Our target is a VRR-NUC domain-containing protein from Pseudomonadota.

Target sequence: MRESTIEDYLVKRVKEMGGEIRKVRWIGRNGAPDRLVMLPEWSCWVELKAPGEKAKPHQIREHERIRKAGLSVAVIDSLEGVDELLGVV

Starting nanobody, numbered sequentially along the chain: QVQLVESGGGSAQPGGSLRLSCAVSGSIPRNYIVGWFRQAPGKQRELVARIRIRFDVKNYADSVKGRFTISRDNGWNTVYLQSNSLKPEDSAVYYCNVARSLGLDGGLEEYWGQGTQVTVSS

The predicted pose of the binder on its target:
């Protein structure tokens, strides 16, 4: 299963829930998570990986900075992971 | 079966703190979402805080953000709500909720505790 398949599923599920989702890239900086998920009561940054793959060291450091700023980051490598993140609205 | 036992409720003065605990029978599977809800007399039950265990992703109601912290003890099957800077409007019965998605076509598996009373004097 490719990362893009998991990403497409995330996008589909967020839209079905009435949320907004954006592909994100920092200008002049590396390590941005792939997507920002925005729902009426909460938001989450999402890093997408192919099954079994992990965030790279520089991505992990950026995720930690985002979390220290009070925001959430999830690393997802499966369709089940998408459902587990979004499963309760 | 999943069984939930809340504890840590009681009385507090304004500005005080309480630590609520939700003990889940057995180990909490990583695919569970744990929530704290509360219900004051004459009001609807409302979400206070939620943690998605697998991802350690947390969200809070606006009314408690910055004052309450949800956390878990990895070795104890326990989820906590640290409730700081308490106000009289925080007085309610607090409920622990445990839920998981059963997949696209499987629906939702959900469990509730019996509740623990929090009373903040005015």
């Amino acid at each position: 299963m490719r990362e893009s398949t998991i990403e497409d599923y995330l996008v589909k599920r967020v839209k079905e829930m009435g949320g907004e989702i954006r592909k994100v890239r920092w200008i002049g900086r590396n390590g941005a998570p792939d997507r920002l998920v925005m729902l009426p009561e909460w938001s989450c940054w999402v890093e997408l990986k192919a099954p079994g793959e992990k965030a790279k060291p520089h991505q992990i450091r950026e995720h930690e900075r985002i979390r220290k700023a009070g925001l959430s980051v999830a690393v997802i490598d499966s369709l089940e992971g998408v459902d587990e993140l979004l499963g309760v609205v | 079966q999943v069984q939930l036992v809340e504890s840590g409720g009681g009385s507090a003065q304004p500005g005080g703190s309480l630590r609520l605990s939700c003990a889940v029978s057995g180990s909490i599977p990583r695919n569970y979402i744990v929530g704290w809800f509360r219900q004051a007399p004459g009001k609807q039950r409302e979400l206070v805080a939620r943690i998605r265990i697998r991802f350690d992703v947390k969200n809070y109601a606006d009314s408690v953000k910055g004052r309450f912290t949800i956390s878990r003890d990895n070795g104890w099957n326990t989820v906590y709500l640290q409730s700081n800077s308490l106000k009289p409007e925080d007085s309610a019965v607090y409920y622990c909720n445990v839920a998981r998605s059963l997949g696209l076509d499987g629906g939702l598996e959900e469990y509730w505790g019996q509740g623990t009373q929090v009373t903040v004097s005015s």

Nothing here was tested at the bench: the structures and all effects on binding are computed predictions.

We begin with a candidate that changed the nanobody's Arg50 to Asp in CDR2 and Ser101 to Asp in CDR3. Predicted affinity fell sharply, and no reliable binding pose emerged. Arg50 had made no lasting contact, while Ser101 had just brushed the target's Asp83 and Gly87. Adding negative charge near an acidic residue may have been repulsive. The starting design remained the parent sequence.

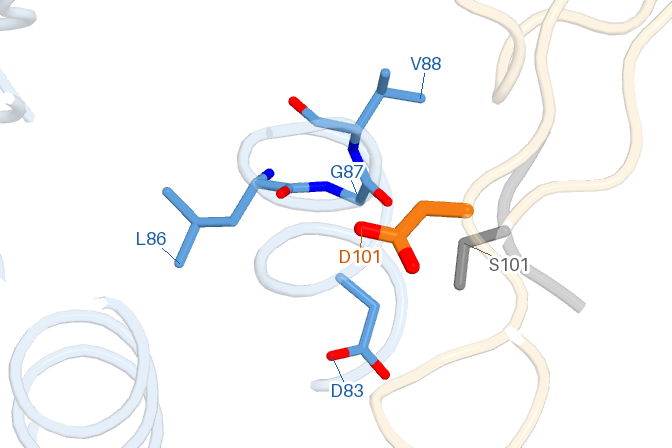
Ser101 to Asp, overlaid on the earlier pose, with the old side chain gray, the new one orange and the target's Asp83, Leu86, Gly87 and Val88 blue. Here and below, any dashes link polar atoms that lie close in one sampled model; some don't hold up in repeat predictions, and the text doesn't count them.

The next candidate changed Asn31 to Ser in CDR1 and Ser101 to Tyr. It was predicted to bind better and became the parent sequence. Ser31 gave up asparagine's packing against the target's Glu84, but Tyr101 lay against Val88 and formed backbone hydrogen bonds with Gly87 and Val89, at the tail of the target sequence. The pose shifted: the nanobody's Arg30 met Glu84, Arg100 met Val89, and Asn59 bonded to the backbone of Glu41, while Arg54 lost its salt bridge to Asp77. Gripping the tail plausibly helped, though the two changes were not separated.

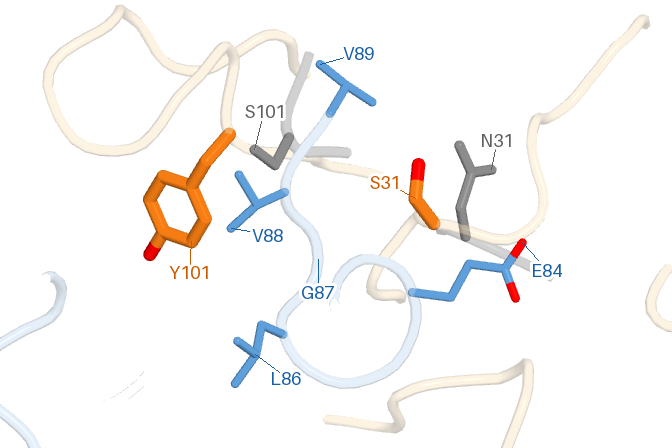
Ser101 to Tyr and Asn31 to Ser near the target's Glu84 and Leu86 through Val89, with the old binder overlaid on the new pose.

Then came Arg30 to Lys, Arg54 to Gly and Arg100 to Ile. This candidate was expected to reduce affinity greatly, and the model could not place it with confidence. Arg30 and Arg54 had both rested on the target's helical Glu84, with Arg54 forming a salt bridge, and Arg100 had rested on Val89. Glycine can replace neither the reach nor the charge of arginine, one possible cause of the loss.

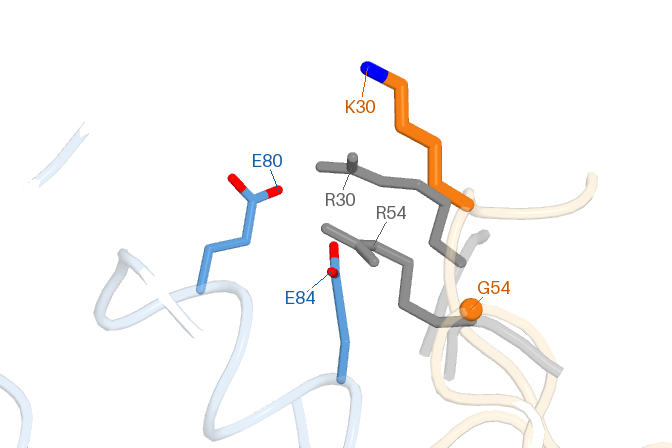
Arg30 to Lys and Arg54 to Gly, overlaid on the earlier pose beside the target's Glu80 and Glu84.

With Arg52 to Phe, Val57 to Arg and Arg100 to Leu, the candidate was far inferior by the score. In CDR2, Arg52 had lain against the target's Trp42 and bonded to the Leu85 backbone, while Val57 nestled among Trp42, Cys44, Ser72 and Leu85. The nanobody now docked differently. Phe52 moved to Gly87, Arg57 reached the backbone of Leu85 and Leu86, and Leu100 held nothing steadily. A long, charged side chain probably suited valine's compact site poorly.

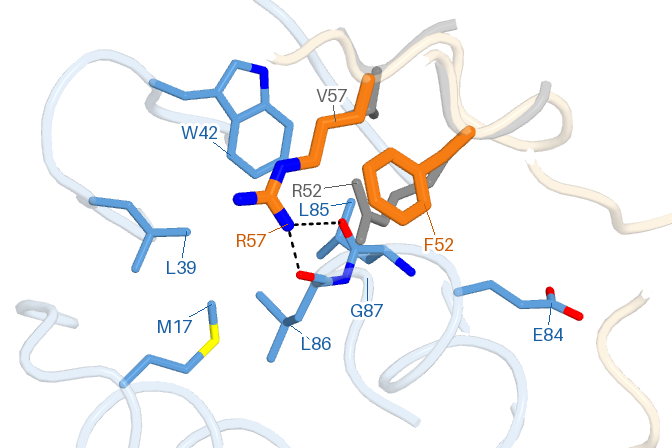
Val57 to Arg and Arg52 to Phe near the target's Trp42 and Glu84 through Gly87, with the old binder overlaid on the new pose.

Another candidate combined Arg30 to Thr, Asn59 to Met and Arg100 to Tyr, and it was predicted to bind much worse. Thr30 only grazed the target's Glu84, while Tyr100 kept the contact with Val89. Met59, in CDR2, still touched Glu41 and Trp42 but lost the hydrogen bond to the Glu41 backbone. Small new contacts from CDR1 to the tail apparently did not compensate.

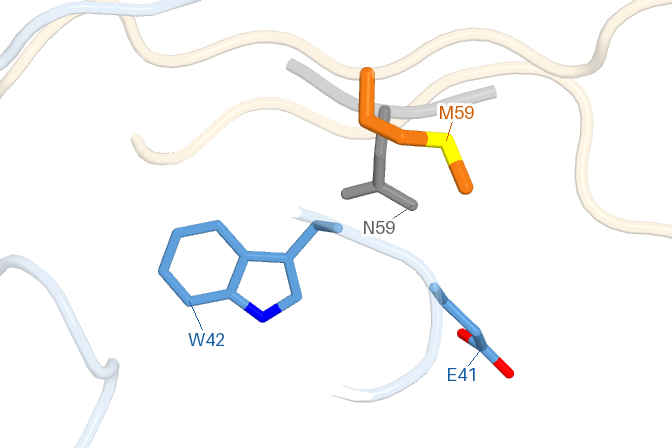
Asn59 to Met beside the target's Glu41 and Trp42.

Next, Asn59 went to Phe, Tyr101 to Phe and Leu104 to Lys. Predicted affinity dropped steeply. Phe101 preserved the backbone bonds to the tail and touched the target's Met17 and Val88. Phe59, however, kept only Trp42, and Lys104 merely skimmed Glu16, where leucine had covered Arg13, Glu16, Met17 and Val88. The contacts point to positions 59 and 104 as the likelier costs.

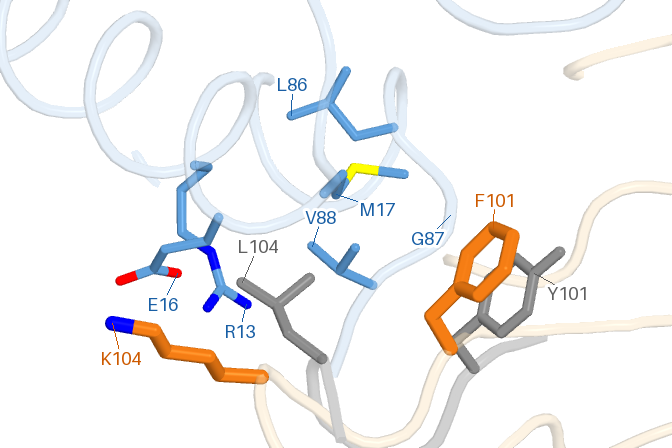
Tyr101 to Phe and Leu104 to Lys near the target's Arg13, Glu16, Met17 and Val88.

Staying in CDR3, we come to Arg100 to Gln with Gly103 to Arg. The pair was expected to reduce affinity substantially. Gln100 let go of the target's Val89, and Arg103 found no stable partner where glycine had lightly touched the tail. Tyr101 also lost its backbone bond to Val89, and Arg30 its contact with Glu84, suggesting a looser grip overall.

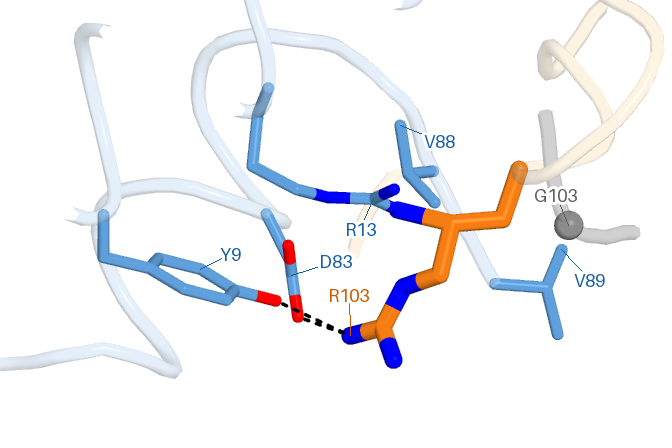
Gly103 to Arg near the target's Arg13, Asp83, Val88 and Val89.

The following candidate made Arg100 to Gln and Gly103 to Arg again, along with Gly107 to Ser. It was expected to enhance affinity, and all three changes entered the parent sequence. Gln100 now stayed on the target's Val89. Arg103 formed a salt bridge with Asp83, lay against Val88 and Val89, and made a backbone bond to Val89, although it came close to the target's positive Arg13. The nanobody's Arg52 lost its bond to Leu85.

Notice that only Ser107 distinguished this candidate from the previous one, yet it had no steady contact with the target. Replacing a flexible glycine may have favored a loop shape that let Arg103 engage.

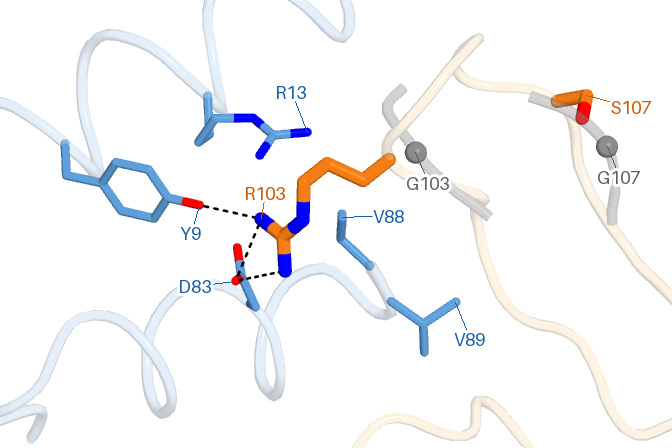
Gly103 to Arg and Gly107 to Ser, shown with the target's Arg13, Asp83, Val88 and Val89.

From there, Arg30 to Ser, Tyr101 to Lys and Leu102 to Asp gave a candidate predicted to bind far worse. The pose moved, and neither Ser30 nor Asp102 held on to the target. Lys101 scarcely reached Val88, losing tyrosine's contacts with Met17 and Gly87 and its backbone bonds. Two new charges may have been unwelcome beside the nonpolar tail.

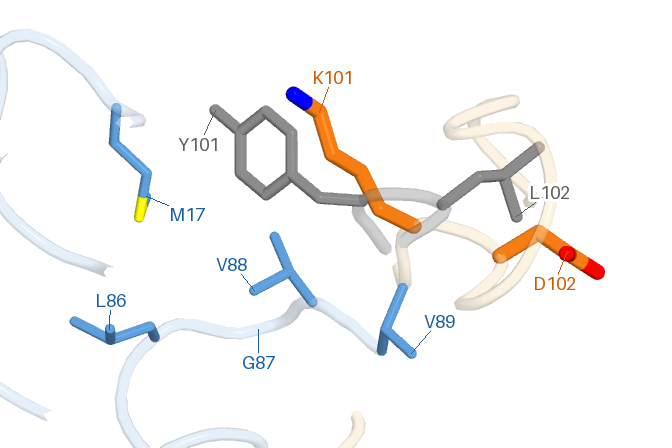
Tyr101 to Lys and Leu102 to Asp near the target's Met17 and Leu86 through Val89.

When Pro29 was changed to Phe, Arg52 to His and Arg103 to Gly, predicted affinity fell a long way. No trustworthy pose remained. Pro29, in CDR1, had no regular contact to lose, but Arg52 had rested on the target's Trp42, and glycine at 103 could not supply the salt bridge to Asp83. Either of those changes could have mattered.

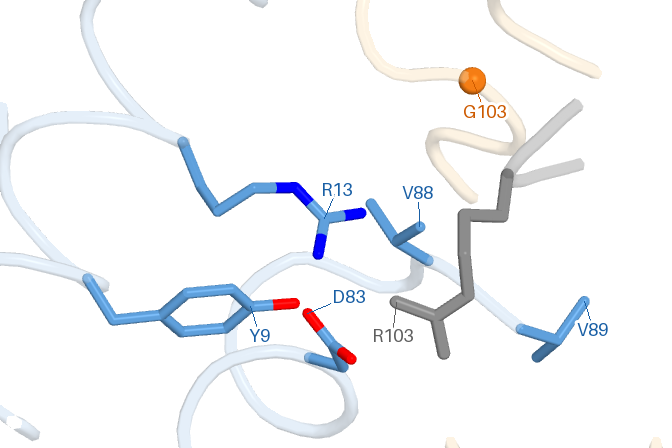
Arg103 to Gly near the target's Arg13, Asp83, Val88 and Val89.

A candidate pairing Ser31 to Thr with Tyr101 to Glu was greatly inferior by the score. Its placement was uncertain, so we have only the old contacts: Ser31 on the target's Glu84, and Tyr101 on Met17, Gly87 and Val88. Glutamate brought a charge to a nonpolar patch, which seems a more likely problem than threonine's extra methyl group.

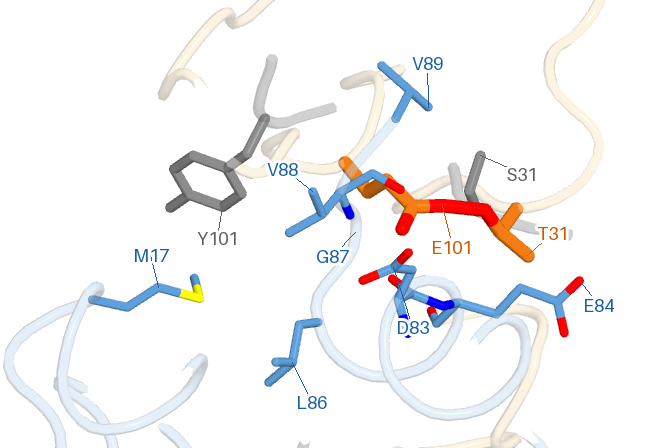
Tyr101 to Glu and Ser31 to Thr, overlaid on the earlier pose near the target's Met17, Glu84, Gly87 and Val88.

Now consider Arg30 to Ser, Ile53 to Val and Tyr101 to Arg. This candidate was predicted to bind much more weakly. Ser30 hydrogen-bonded to the target's Glu84, and position 53 in CDR2 stayed out of the interface. Arg101 still lay along Gly87 and Val88, but lost Met17 and the backbone bond to Gly87, while Arg103 slipped off Val88. CDR2 gained bonds to Leu85 and Ser72, but these apparently could not offset a poorer fit at the tail.

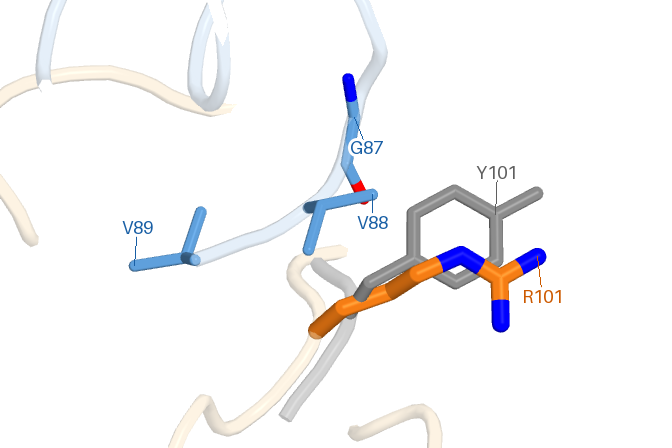
Tyr101 to Arg beside the target's Gly87, Val88 and Val89, with the old binder overlaid on the new pose.

The next set was Phe55 to Val, Asn59 to Val and Tyr101 to Met. It was expected to reduce affinity severely, and no dependable complex was modelled. Phe55, in CDR2, had spanned the target's strand residues Ala74 and Ile76 and helix residues Gly81, Glu84 and Leu85. Valine is probably too small to cover that surface. Asn59's hydrogen-bonding amide and Tyr101's ring disappeared at the same time.

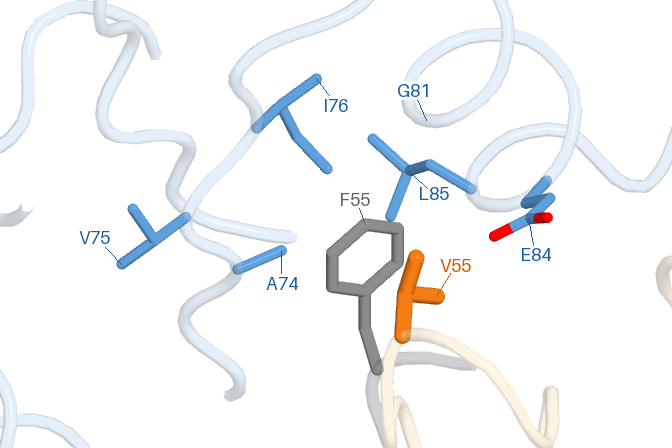
Phe55 to Val among the target's Ala74, Ile76, Gly81, Glu84 and Leu85.

Ser31 to Leu, Arg52 to Phe and Phe55 to Val followed, and predicted affinity again fell heavily. There was no convincing pose to inspect. The changes altered the residues facing the target's Glu84, Trp42 and the patch around Ile76. This fits a need for a large side chain at 55, without isolating it.

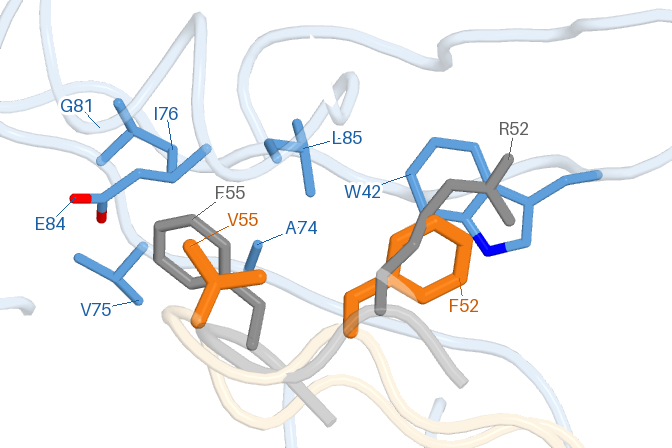
Phe55 to Val and Arg52 to Phe near the target's Trp42, Ala74, Ile76 and Leu85.

Then we have Pro29 to Phe, Arg103 to Lys and Leu104 to Phe. This candidate was superior by the score and took over as the parent sequence. Lys103 retained the salt bridge to the target's Asp83, the contact with Val88 and the backbone bond to Val89. It no longer packed against Val89, but neither did it crowd the target's Arg13, so reduced repulsion may have helped. Positions 29 and 104 had no steady contact before or after, so the contacts do not explain any part they played.

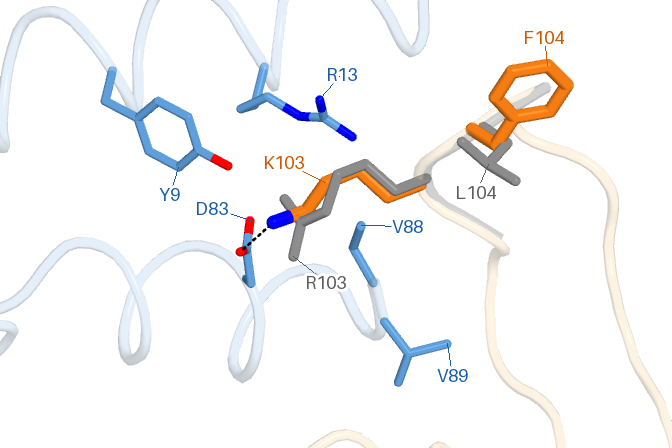
Arg103 to Lys and Leu104 to Phe near the target's Arg13, Asp83, Val88 and Val89.

A candidate with Arg30 to Tyr, Arg52 to Leu and Val57 to Gly was predicted to bind far worse. The model settled on no clear pose. Arg30 had leaned on the target's Glu84, Arg52 on Trp42, and Val57 on Trp42, Cys44 and Ser72. Shrinking both CDR2 residues probably left the target's strands poorly covered.

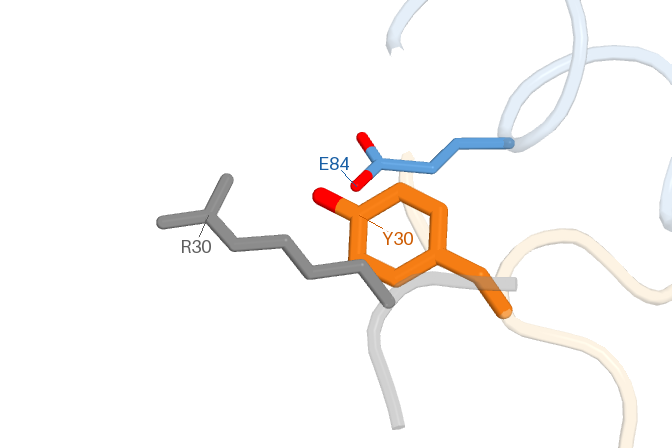
Arg30 to Tyr beside the target's Glu84.

For Arg52 to Asp, Arg54 to Lys and Tyr101 to Ile, predicted affinity was much lower. Here too the pose was unresolved. Lysine preserved the charge that had paired with the target's Glu84, but aspartate reversed the charge beside Trp42, and isoleucine replaced the flat ring on the tail with a branched side chain. We cannot apportion the loss among them.

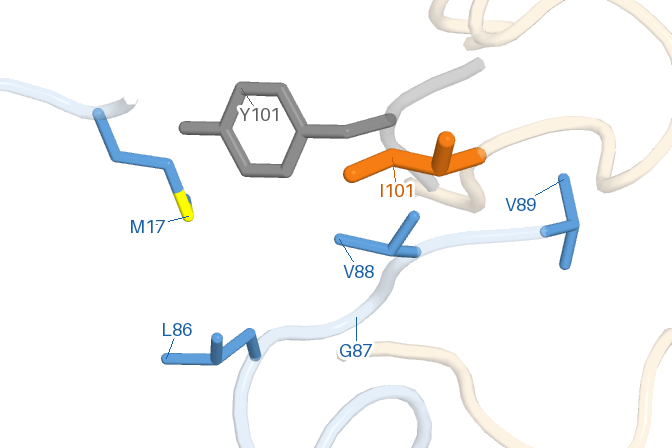
Tyr101 to Ile, overlaid on the earlier pose near the target's Met17 and Leu86 through Val89.

Ser31 to Thr, Asn59 to Leu and Tyr101 to Phe together were expected to reduce affinity markedly. Thr31 extended serine's contact with the target's Gly87 to Glu84 and Val89. Phe101 kept the backbone bonds, Met17 and Val88, but no longer packed against Gly87. Leu59 lost both Trp42 and the hydrogen bond to Glu41, and Lys103 drew near the target's Arg13. The missing bond and the charge repulsion are both plausible costs.

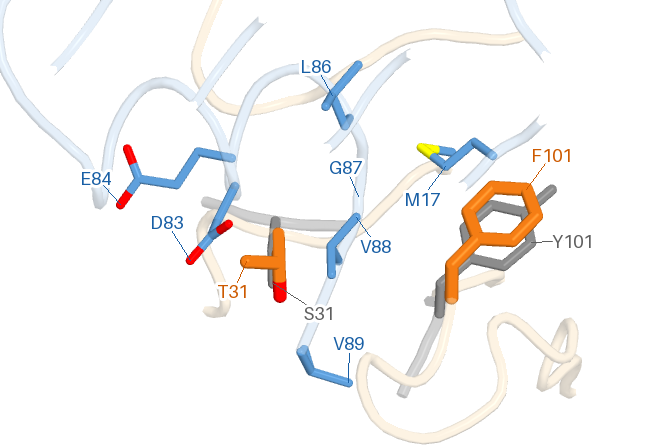
Tyr101 to Phe and Ser31 to Thr near the target's Met17, Glu84, Gly87 and Val89.

Another candidate changed Ser31 to Asn and Arg52 to Gln, and was far inferior by the score. Asn31 traded the contact with the target's Gly87 for glancing touches on Glu84 and the tail. Gln52 left Trp42 to rest on Leu85 and bond to the Glu84 backbone, while Lys103 again approached Arg13. The new hydrogen bond apparently did not make up for these shifts.

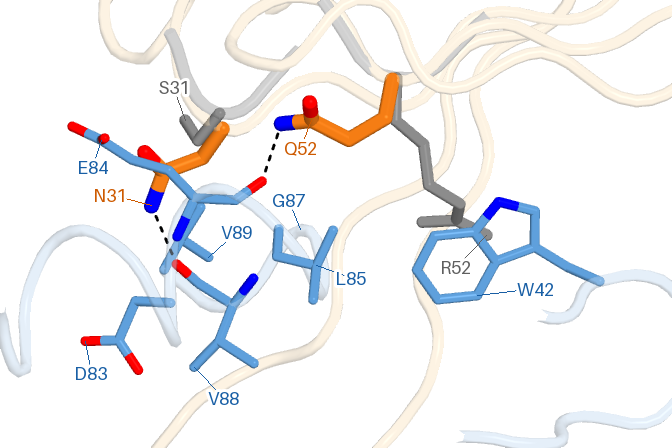
Ser31 to Asn and Arg52 to Gln near the target's Trp42, Glu84, Leu85 and Gly87.

That left the parent sequence carrying Phe29, Ser31, Gln100, Tyr101, Lys103, Phe104 and Ser107 as the best design overall. It was predicted to bind far better than the start, with a confidently modelled interface.

Final sequence: QVQLVESGGGSAQPGGSLRLSCAVSGSIFRSYIVGWFRQAPGKQRELVARIRIRFDVKNYADSVKGRFTISRDNGWNTVYLQSNSLKPEDSAVYYCNVAQYLKFDGSLEEYWGQGTQVTVSS

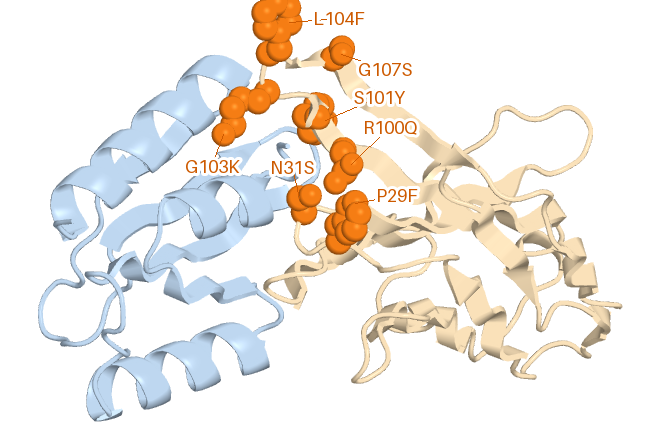
The final complex, with the target pale blue, the nanobody pale orange and the side chains that differ from the start as orange spheres.

So what does this target want? Most changes came in groups, so these are inferences, but the predictions favored two main grips. In one, CDR2 covered the target's strands and neighboring helix, with a large aromatic at 55 over Ala74, Ile76, Gly81 and Leu85, a compact nonpolar valine at 57, and Arg52 against Trp42. Asn59 supplied a hydrogen bond to the Glu41 backbone. In the other, CDR3 bonded backbone to backbone with the target's tail, with tyrosine at 101 against Met17, Gly87 and Val88, glutamine at 100 on Val89, and serine at 107 perhaps shaping the loop. A small serine at 31 sat against Gly87.

Around those grips, the predictions favored long, positive side chains facing the target's acids: Arg50 at Glu41, Arg30 and Arg54 at Glu84, and Lys103 at Asp83, preferably clear of the target's Arg13. They argued against charged residues at 101, nonpolar replacements at 59, shrinking 55 or 57, and giving up the arginines at 30, 52 and 54.